# Designing a minibinder for a RelE/StbE family toxin

This site on a bacterial RelE/StbE family addiction module toxin mixes aromatic and aliphatic side chains with polar groups and many lysines. A binder must cover the greasy surface without stranding its charged and hydrogen-bonding neighbours.

Target sequence: MLQIHFSKQFKKDYKKILKNKKVLKRLQEVISILAQNKELDKNCYPHFLKGKYQKYQECHVLPDLLLIYRIDNNKLILYLIRISSHSEIFE

Starting 67-residue binder: QNEAERILSEKFGPEVLTQYQMLRSMLEDIGDEELSERVSKRVLEFTSSEDAFNYLLKAAREIEENQ

The predicted pose of the binder on its target:
Amino acid sequence: MLQIHFSKQFKKDYKKILKNKKVLKRLQEVISILAQNKELDKNCYPHFLKGKYQKYQECHVLPDLLLIYRIDNNKLILYLIRISSHSEIFE
Amino acid sequence: QNEAERILSEKFGPEVLTQYQMLRSMLEDIGDEELSERVSKRVLEFTSSEDAFNYLLKAAREIEENQ
């Protein structure tokens, strides 16, 4: 099991979605799979970001809801960076 | 803390454990050790993973509302 690090920005993003239990359940499902160092379902479209963010991965919790994360396999840490819509992250 | 996480993982599975870990991180930010201990003890009393998840969600919402 990877230890989970919740970044300050991730916690801010998370607080915005607390009212939607279905979204939270889906998010917790995705996080729990990543924390077990298991592969996500391919319909989550996990992939590495490019350029200066190439250490980070993103996946789709929902079609327009992205989880940005990084896995350090040496320290066994899952870093949760952001959970937000595509427009909020990239615009 | 570690014993609570082990019991939650075995009793309810990784999704409830992850929600518990998130709530503990939020409680660490506000420094409320008394509430943190109460949450740890209370969550273990549930017999249903859905009820445990709902309890943790309600606690997170109350923390956010009081901020």
């Amino acid at each position: 099991m990877l230890q989970i690090h919740f970044s300050k920005q991730f916690k801010k993003d998370y607080k915005k979605i607390l009212k939607n239990k279905k979204v939270l359940k889906r998010l917790q499902e995705v996080i729990s799979i990543l924390a077990q160092n298991k592969e996500l379902d391919k319909n989550c479209y996990p992939h590495f970001l490019k350029g200066k963010y190439q250490k980070y991965q993103e996946c789709h919790v929902l079609p327009d809801l992205l989880l940005i994360y990084r896995i350090d396999n040496n320290k066994l840490i899952l870093y949760l960076i952001r959970i937000s819509s595509h427009s909020e992250i990239f615009e | 803390q570690n014993e609570a996480e082990r019991i939650l993982s075995e009793k309810f599975g990784p999704e409830v454990l992850t929600q518990y870990q998130m709530l503990r991180s939020m409680l660490e930010d506000i420094g409320d050790e008394e509430l943190s201990e109460r949450v740890s003890k209370r969550v273990l009393e549930f017999t249903s993973s859905e009820d445990a998840f709902n309890y943790l969600l309600k606690a997170a919402r109350e923390i956010e509302e009081n901020q």

All structures and binding effects here are computed and would need confirming by experiment. Each design mutates the running best, initially the starting binder.

## Design 1

Do T18E, F53L and R61E make the binder stick better?

Result: No, predicted binding is far worse. Originally, binder Thr18 packs against target Gln28 and Ile31, and binder Arg61 hydrogen-bonds to the target backbone. Glutamate may suit neither spot, but the variant cannot be placed reliably.

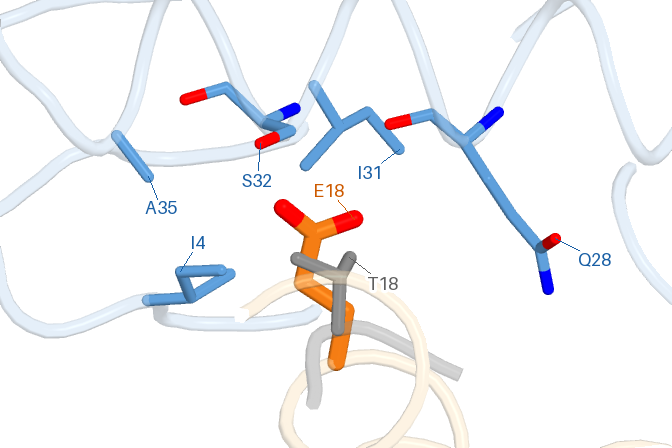
T18E beside target Gln28, Ile31 and Ser32, with the old side chain gray, the new one orange and target residues blue. The close-ups each come from a single predicted structure, whose polar contacts are dashed; the text goes by what most predictions agree on, which may be fewer bonds.

## Design 2

Do Q19A, F53M and N54Q reduce affinity?

Result: Yes, modelled affinity drops sharply. Alanine cannot keep the hydrogen bonds to target Tyr14 and Gln28, binder Met53 and Gln54 find no lasting partners, and binder Glu50 loses its salt bridges.

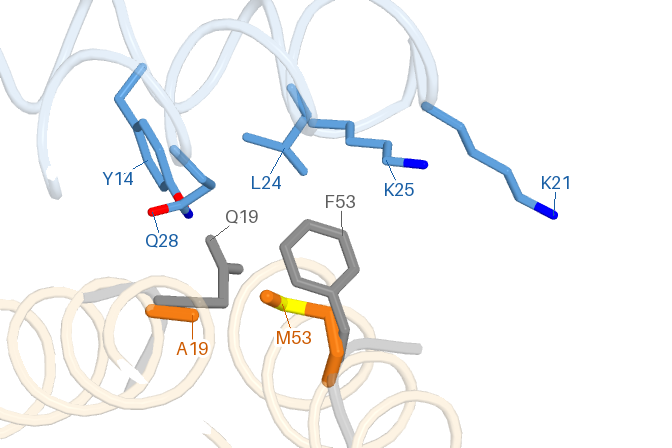
F53M and Q19A near target Tyr14, Lys25 and Gln28.

## Design 3

How do S9F, Q21L and N54D affect binding?

Result: Favourably; predicted binding improves, making this the running best. Binder Phe9 reaches target Met1, leucine gives target Phe6 a nonpolar neighbour, and aspartate turns a hydrogen bond with target Lys21 into a salt bridge. Any of these could contribute.

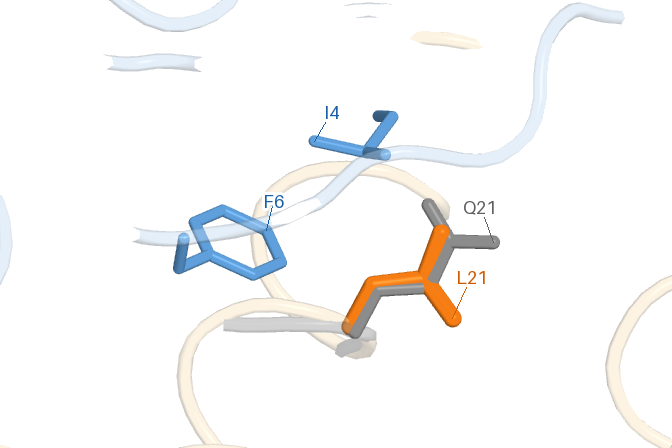
Q21L beside target Ile4 and Phe6.

## Design 4

Does the E15K, D29I, D54N and E64D variant at least match the running best?

Result: No, it is predicted to fall far short. No dependable pose emerges, but removing the carboxylates paired with target Lys11 and Lys21 plausibly weakens attraction to this basic surface.

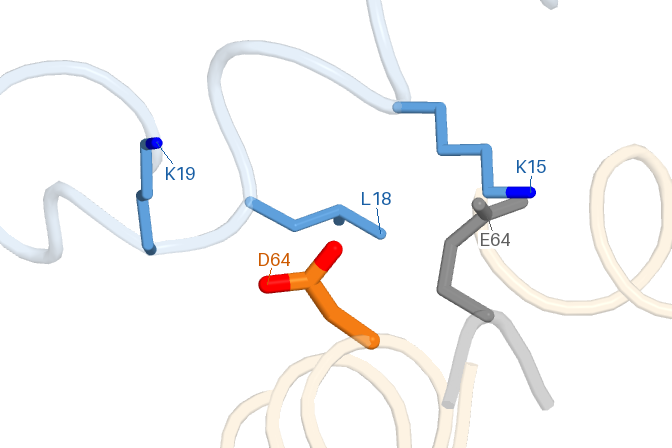
E64D near target Lys15, Leu18 and Lys19.

## Design 5

Do Q19S, L21M, S25D and M26W tighten binding?

Result: No, computed binding worsens. Binder Asp25 gains a salt bridge to target Lys11, and tryptophan meets target Lys15 and Leu18 instead of Tyr14. The short serine loses the hydrogen bonds to target Tyr14 and Gln28, which may outweigh the gains.

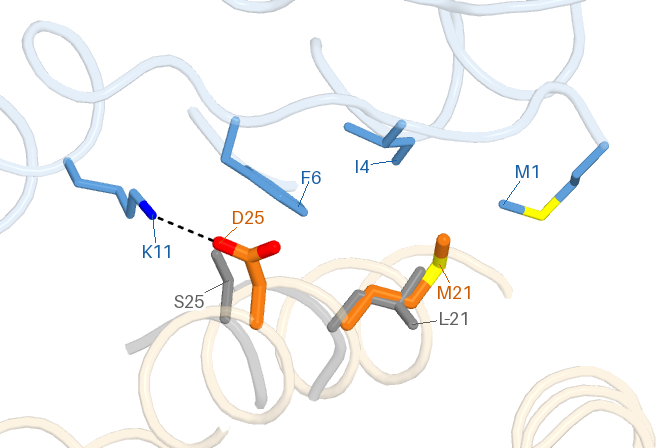
L21M and S25D near target Ile4, Phe6 and Lys11.

## Design 6

Do E15Y, M22W, S25Q and E50Q lower affinity?

Result: Yes, predicted affinity falls steeply. Binder Trp22 loses methionine's contacts with target Phe10 and Lys11, suggesting that the rigid ring fits less well. The new glutamines give up a hydrogen bond to target Lys11 and salt bridges to target Lys21 and Lys25.

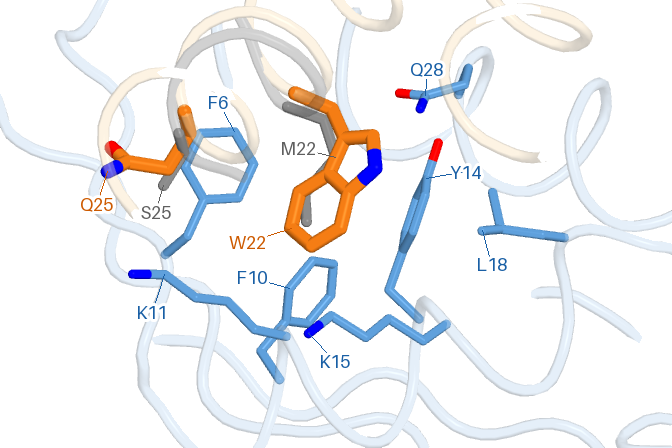
M22W and S25Q among target Phe6, Phe10, Lys11 and Tyr14.

## Design 7

What is the effect of F53W, L57F and E64D?

Result: Unfavourable; modelled binding suffers. Binder Trp53 touches more of the target, yet salt bridges to target Lys15, Lys21 and Lys25 disappear. Extra packing apparently does not repay the lost charge pairs.

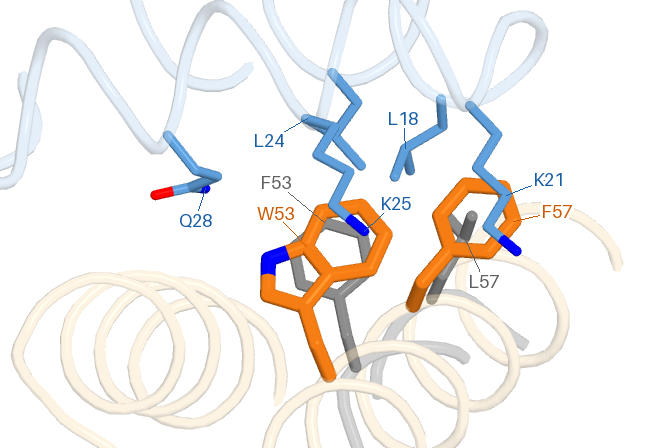
F53W and L57F near target Lys21, Leu24 and Lys25.

## Design 8

With Q19W, D29E and E50H, is the binder as good as the running best?

Result: No, it is predicted to be much weaker. Tryptophan trades hydrogen bonds with target Tyr14 and Gln28 for broader packing. Binder Glu29 still pairs with target Lys11, but histidine abandons target Lys21 and Lys25.

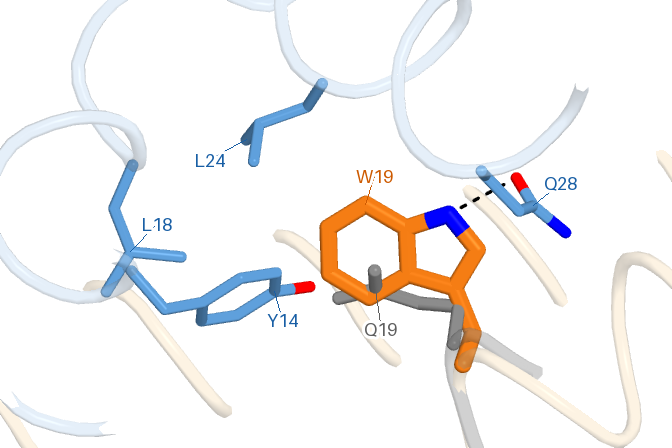
Q19W among target Tyr14, Leu18, Leu24 and Gln28.

## Design 9

Do Q19N, L57R and R61I strengthen binding?

Result: Yes, predicted binding improves, and all three carry forward. Binder Arg57 takes over the hydrogen bond to target Leu18's backbone, while isoleucine keeps the packing on target Leu18 and Lys19. Asparagine still bonds to target Tyr14, and binder Glu65 gains a salt bridge to target Lys19.

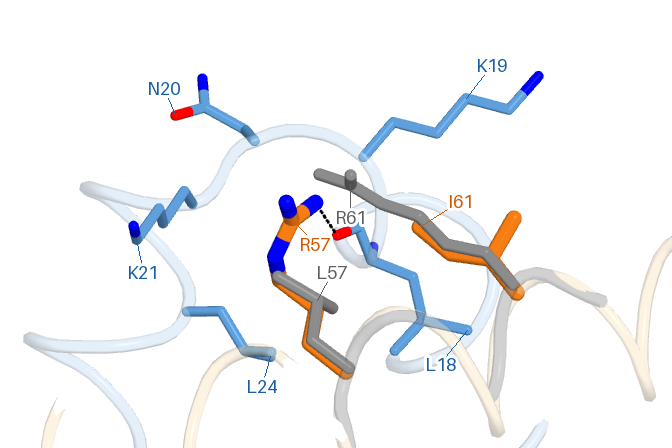
L57R and R61I near target Leu18, Lys19 and Lys21.

## Design 10

Do F9Y, L17M, E64D and E65P cost affinity?

Result: Yes, the computed loss is large. Contacts with target Met1 and Lys15 persist, but proline removes the salt bridge to target Lys19 and may fray the binder's last helix. Binder Thr18 also loses its hydrogen bond.

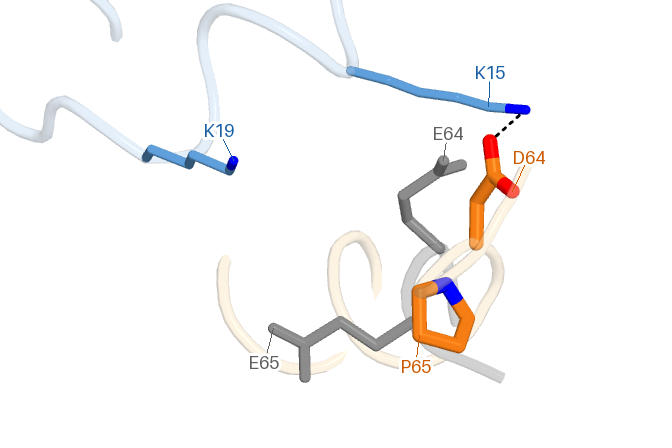
E64D and E65P beside target Lys15 and Lys19.

## Design 11

How does binding respond to L21Y, S25I and I61W?

Result: Unfavourably; predicted binding suffers greatly. Tyrosine leaves target Phe6 for Met1, isoleucine cannot hydrogen-bond to target Lys11, and tryptophan loses target Leu18. The rings may be too bulky for these positions.

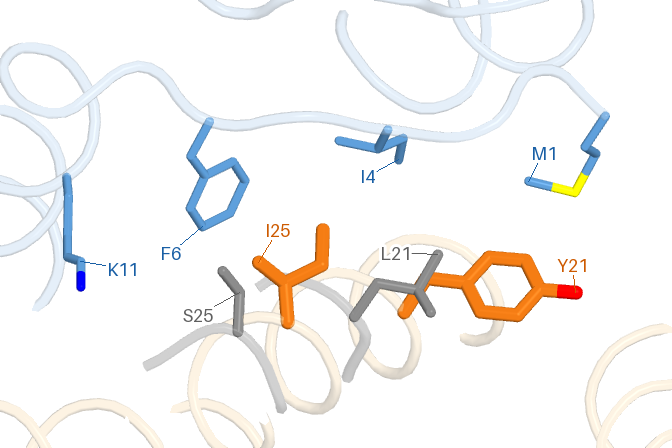
S25I and L21Y near target Met1, Phe6 and Lys11.

## Design 12

Does the P14G, E15V and E64A variant hold its own against the running best?

Result: Yes, it roughly matches it in predicted binding, without replacing it. Valine removes a like charge beside target Glu29, glycine gives up most packing on target Ser32 and Gln36, and alanine forfeits the salt bridge to target Lys15. These effects may cancel, or each be small.

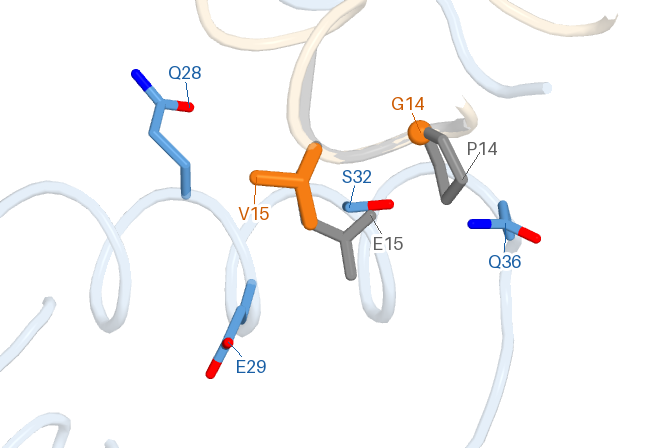
E15V and P14G near target Glu29, Ser32 and Gln36.

## Design 13

Do P14A, S25N, F53Y and I61M improve the binder's grip?

Result: No, modelled binding is much worse. Binder Tyr53 gains a hydrogen bond to target Gln28 while binder Thr18 loses its own, and the salt bridge to target Lys19 goes. These modest shifts do not clearly explain so large a drop.

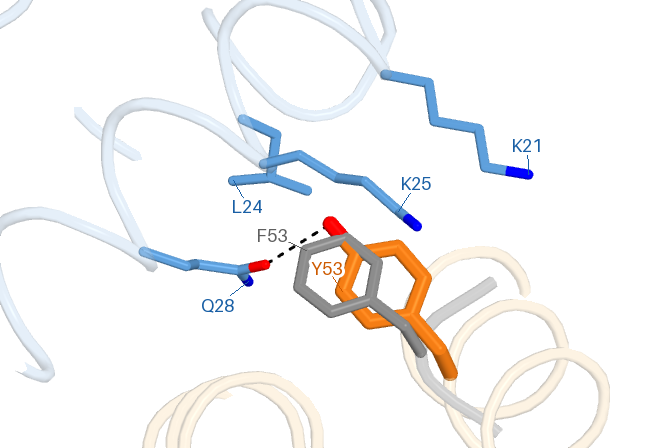
F53Y beside target Lys21, Lys25 and Gln28.

## Design 14

Do E15V, S36L, A60E and E64T reduce affinity?

Result: No, predicted affinity rises, and this becomes the running best. Binder Glu60 adds a hydrogen bond and packing with target Tyr14, while valine removes the like charge near target Glu29. Threonine touches target Lys15 without a salt bridge, and binder Leu36 stays off the interface. Design 12 also carried E15V and only tied, hinting that the Tyr14 contact helps, though nothing isolates it.

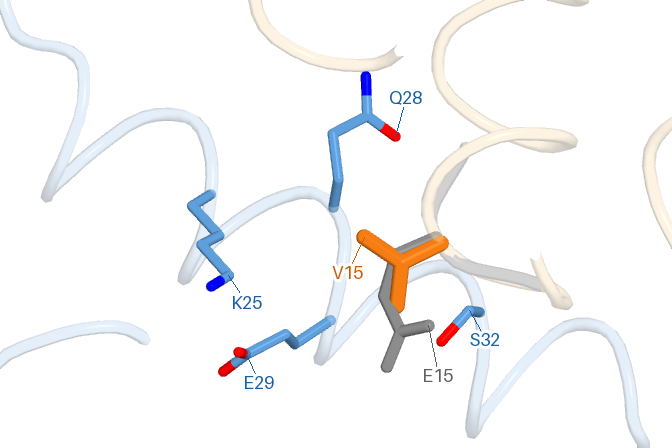
E15V beside target Gln28 and Glu29.

## Design 15

What do T18V, N19A, S49P and N66R do to binding?

Result: Computed binding suffers. Without threonine's hydroxyl and asparagine's amide, their hydrogen bonds to target Gln28 and Tyr14 vanish, a likely cost. Binder Pro49 and Arg66 do not engage the target.

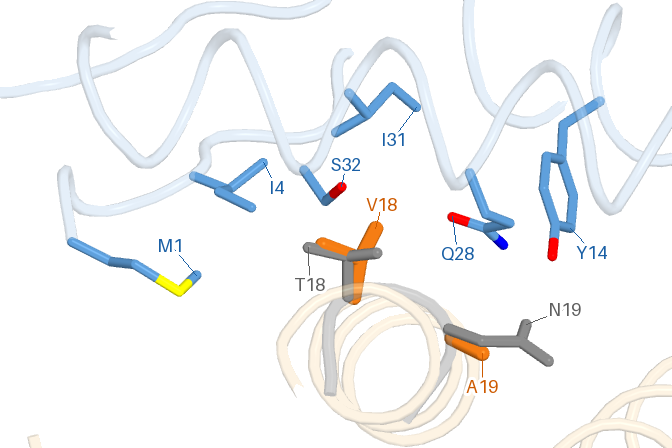
T18V and N19A near target Tyr14, Gln28 and Ile31.

## Design 16

Does the P14H, E60I and I61F variant clear the bar set by the running best?

Result: No, predicted binding falls well below it. Histidine and phenylalanine keep their predecessors' partners, but isoleucine loses target Tyr14, and binder Thr18 no longer hydrogen-bonds to target Gln28.

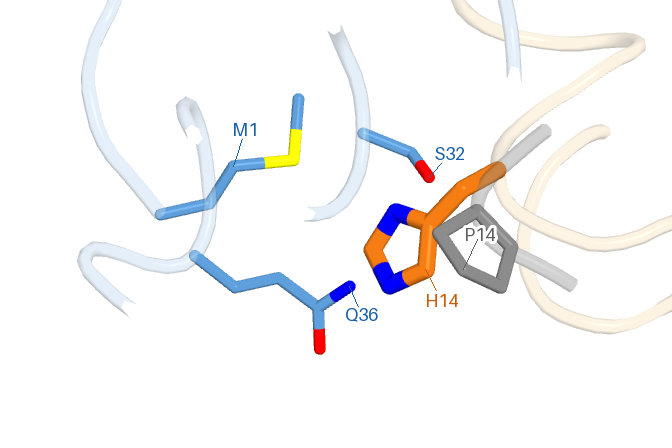
P14H near target Ser32 and Gln36.

## Design 17

Do T18K, L35K, R57L and T64A help the binder stick?

Result: No, binding is expected to be far worse, and the pose is uncertain. Lysine may not fit threonine's place against target Ile4 and Ile31, and leucine cannot supply arginine's hydrogen bond to the target backbone.

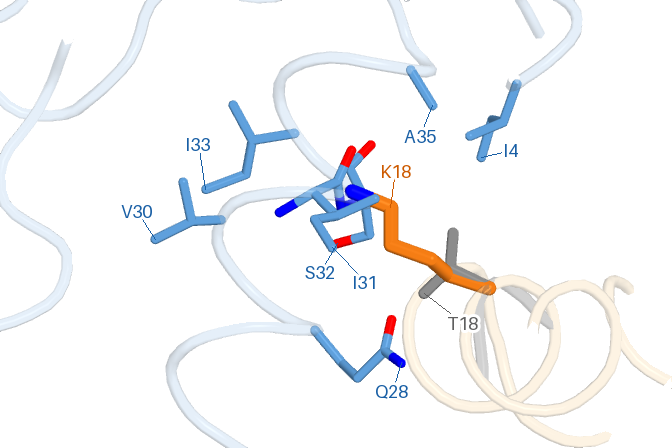
T18K, laid onto the earlier design's pose, near target Ile4, Gln28 and Ile31.

## Design 18

Do N19D, E60K and I61V weaken affinity?

Result: Yes, predicted affinity declines. Aspartate preserves the hydrogen bonds of binder Asn19, but lysine loses glutamate's bond to target Tyr14, and the smaller valine only grazes target Leu18. The salt bridge to target Lys19 also disappears.

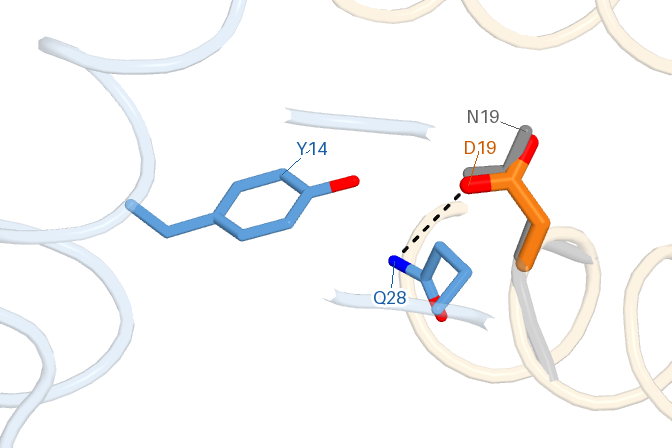
N19D beside target Tyr14 and Gln28.

## What this target wants

The overall best is design 14, which also carries the mutations of designs 3 and 9. It is predicted to bind far better than the start, with a confidently modelled interface.

Final sequence: QNEAERILFEKFGPVVLTNYLMLRSMLEDIGDEELLERVSKRVLEFTSSEDAFDYLRKAEIEITENQ

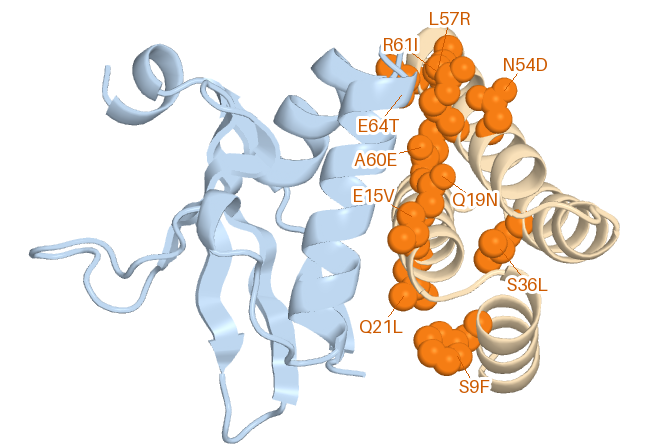
The final complex, with the target pale blue, the binder pale orange and side chains that differ from the start as orange spheres.

Binder helices 2 and 4 carry most of the interface. The predictions favour moderately sized nonpolar side chains there: binder Leu21 and Met22 on the aromatic patch around target Phe6, binder Phe53 against target Leu24, and binder Ile61 against target Leu18. From helix 1, binder Phe9 covers target Met1.

They also favour hydrogen-bonding partners for target Gln28 and Tyr14, supplied by binder Thr18, Asn19 and Glu60, and a donor to the target backbone, binder Arg57. Binder Asp29, Glu50, Asp54 and Glu65 pair with target Lys11, Lys25, Lys21 and Lys19 respectively, whereas the salt bridge to target Lys15 appears dispensable.

The predictions disfavour designs with long charged residues at binder position 18, lost hydrogen bonds at 19, larger rings at 21, 22, 53 or 61, or removal of those paired acids. Because mutations always come in groups, each preference remains an inference.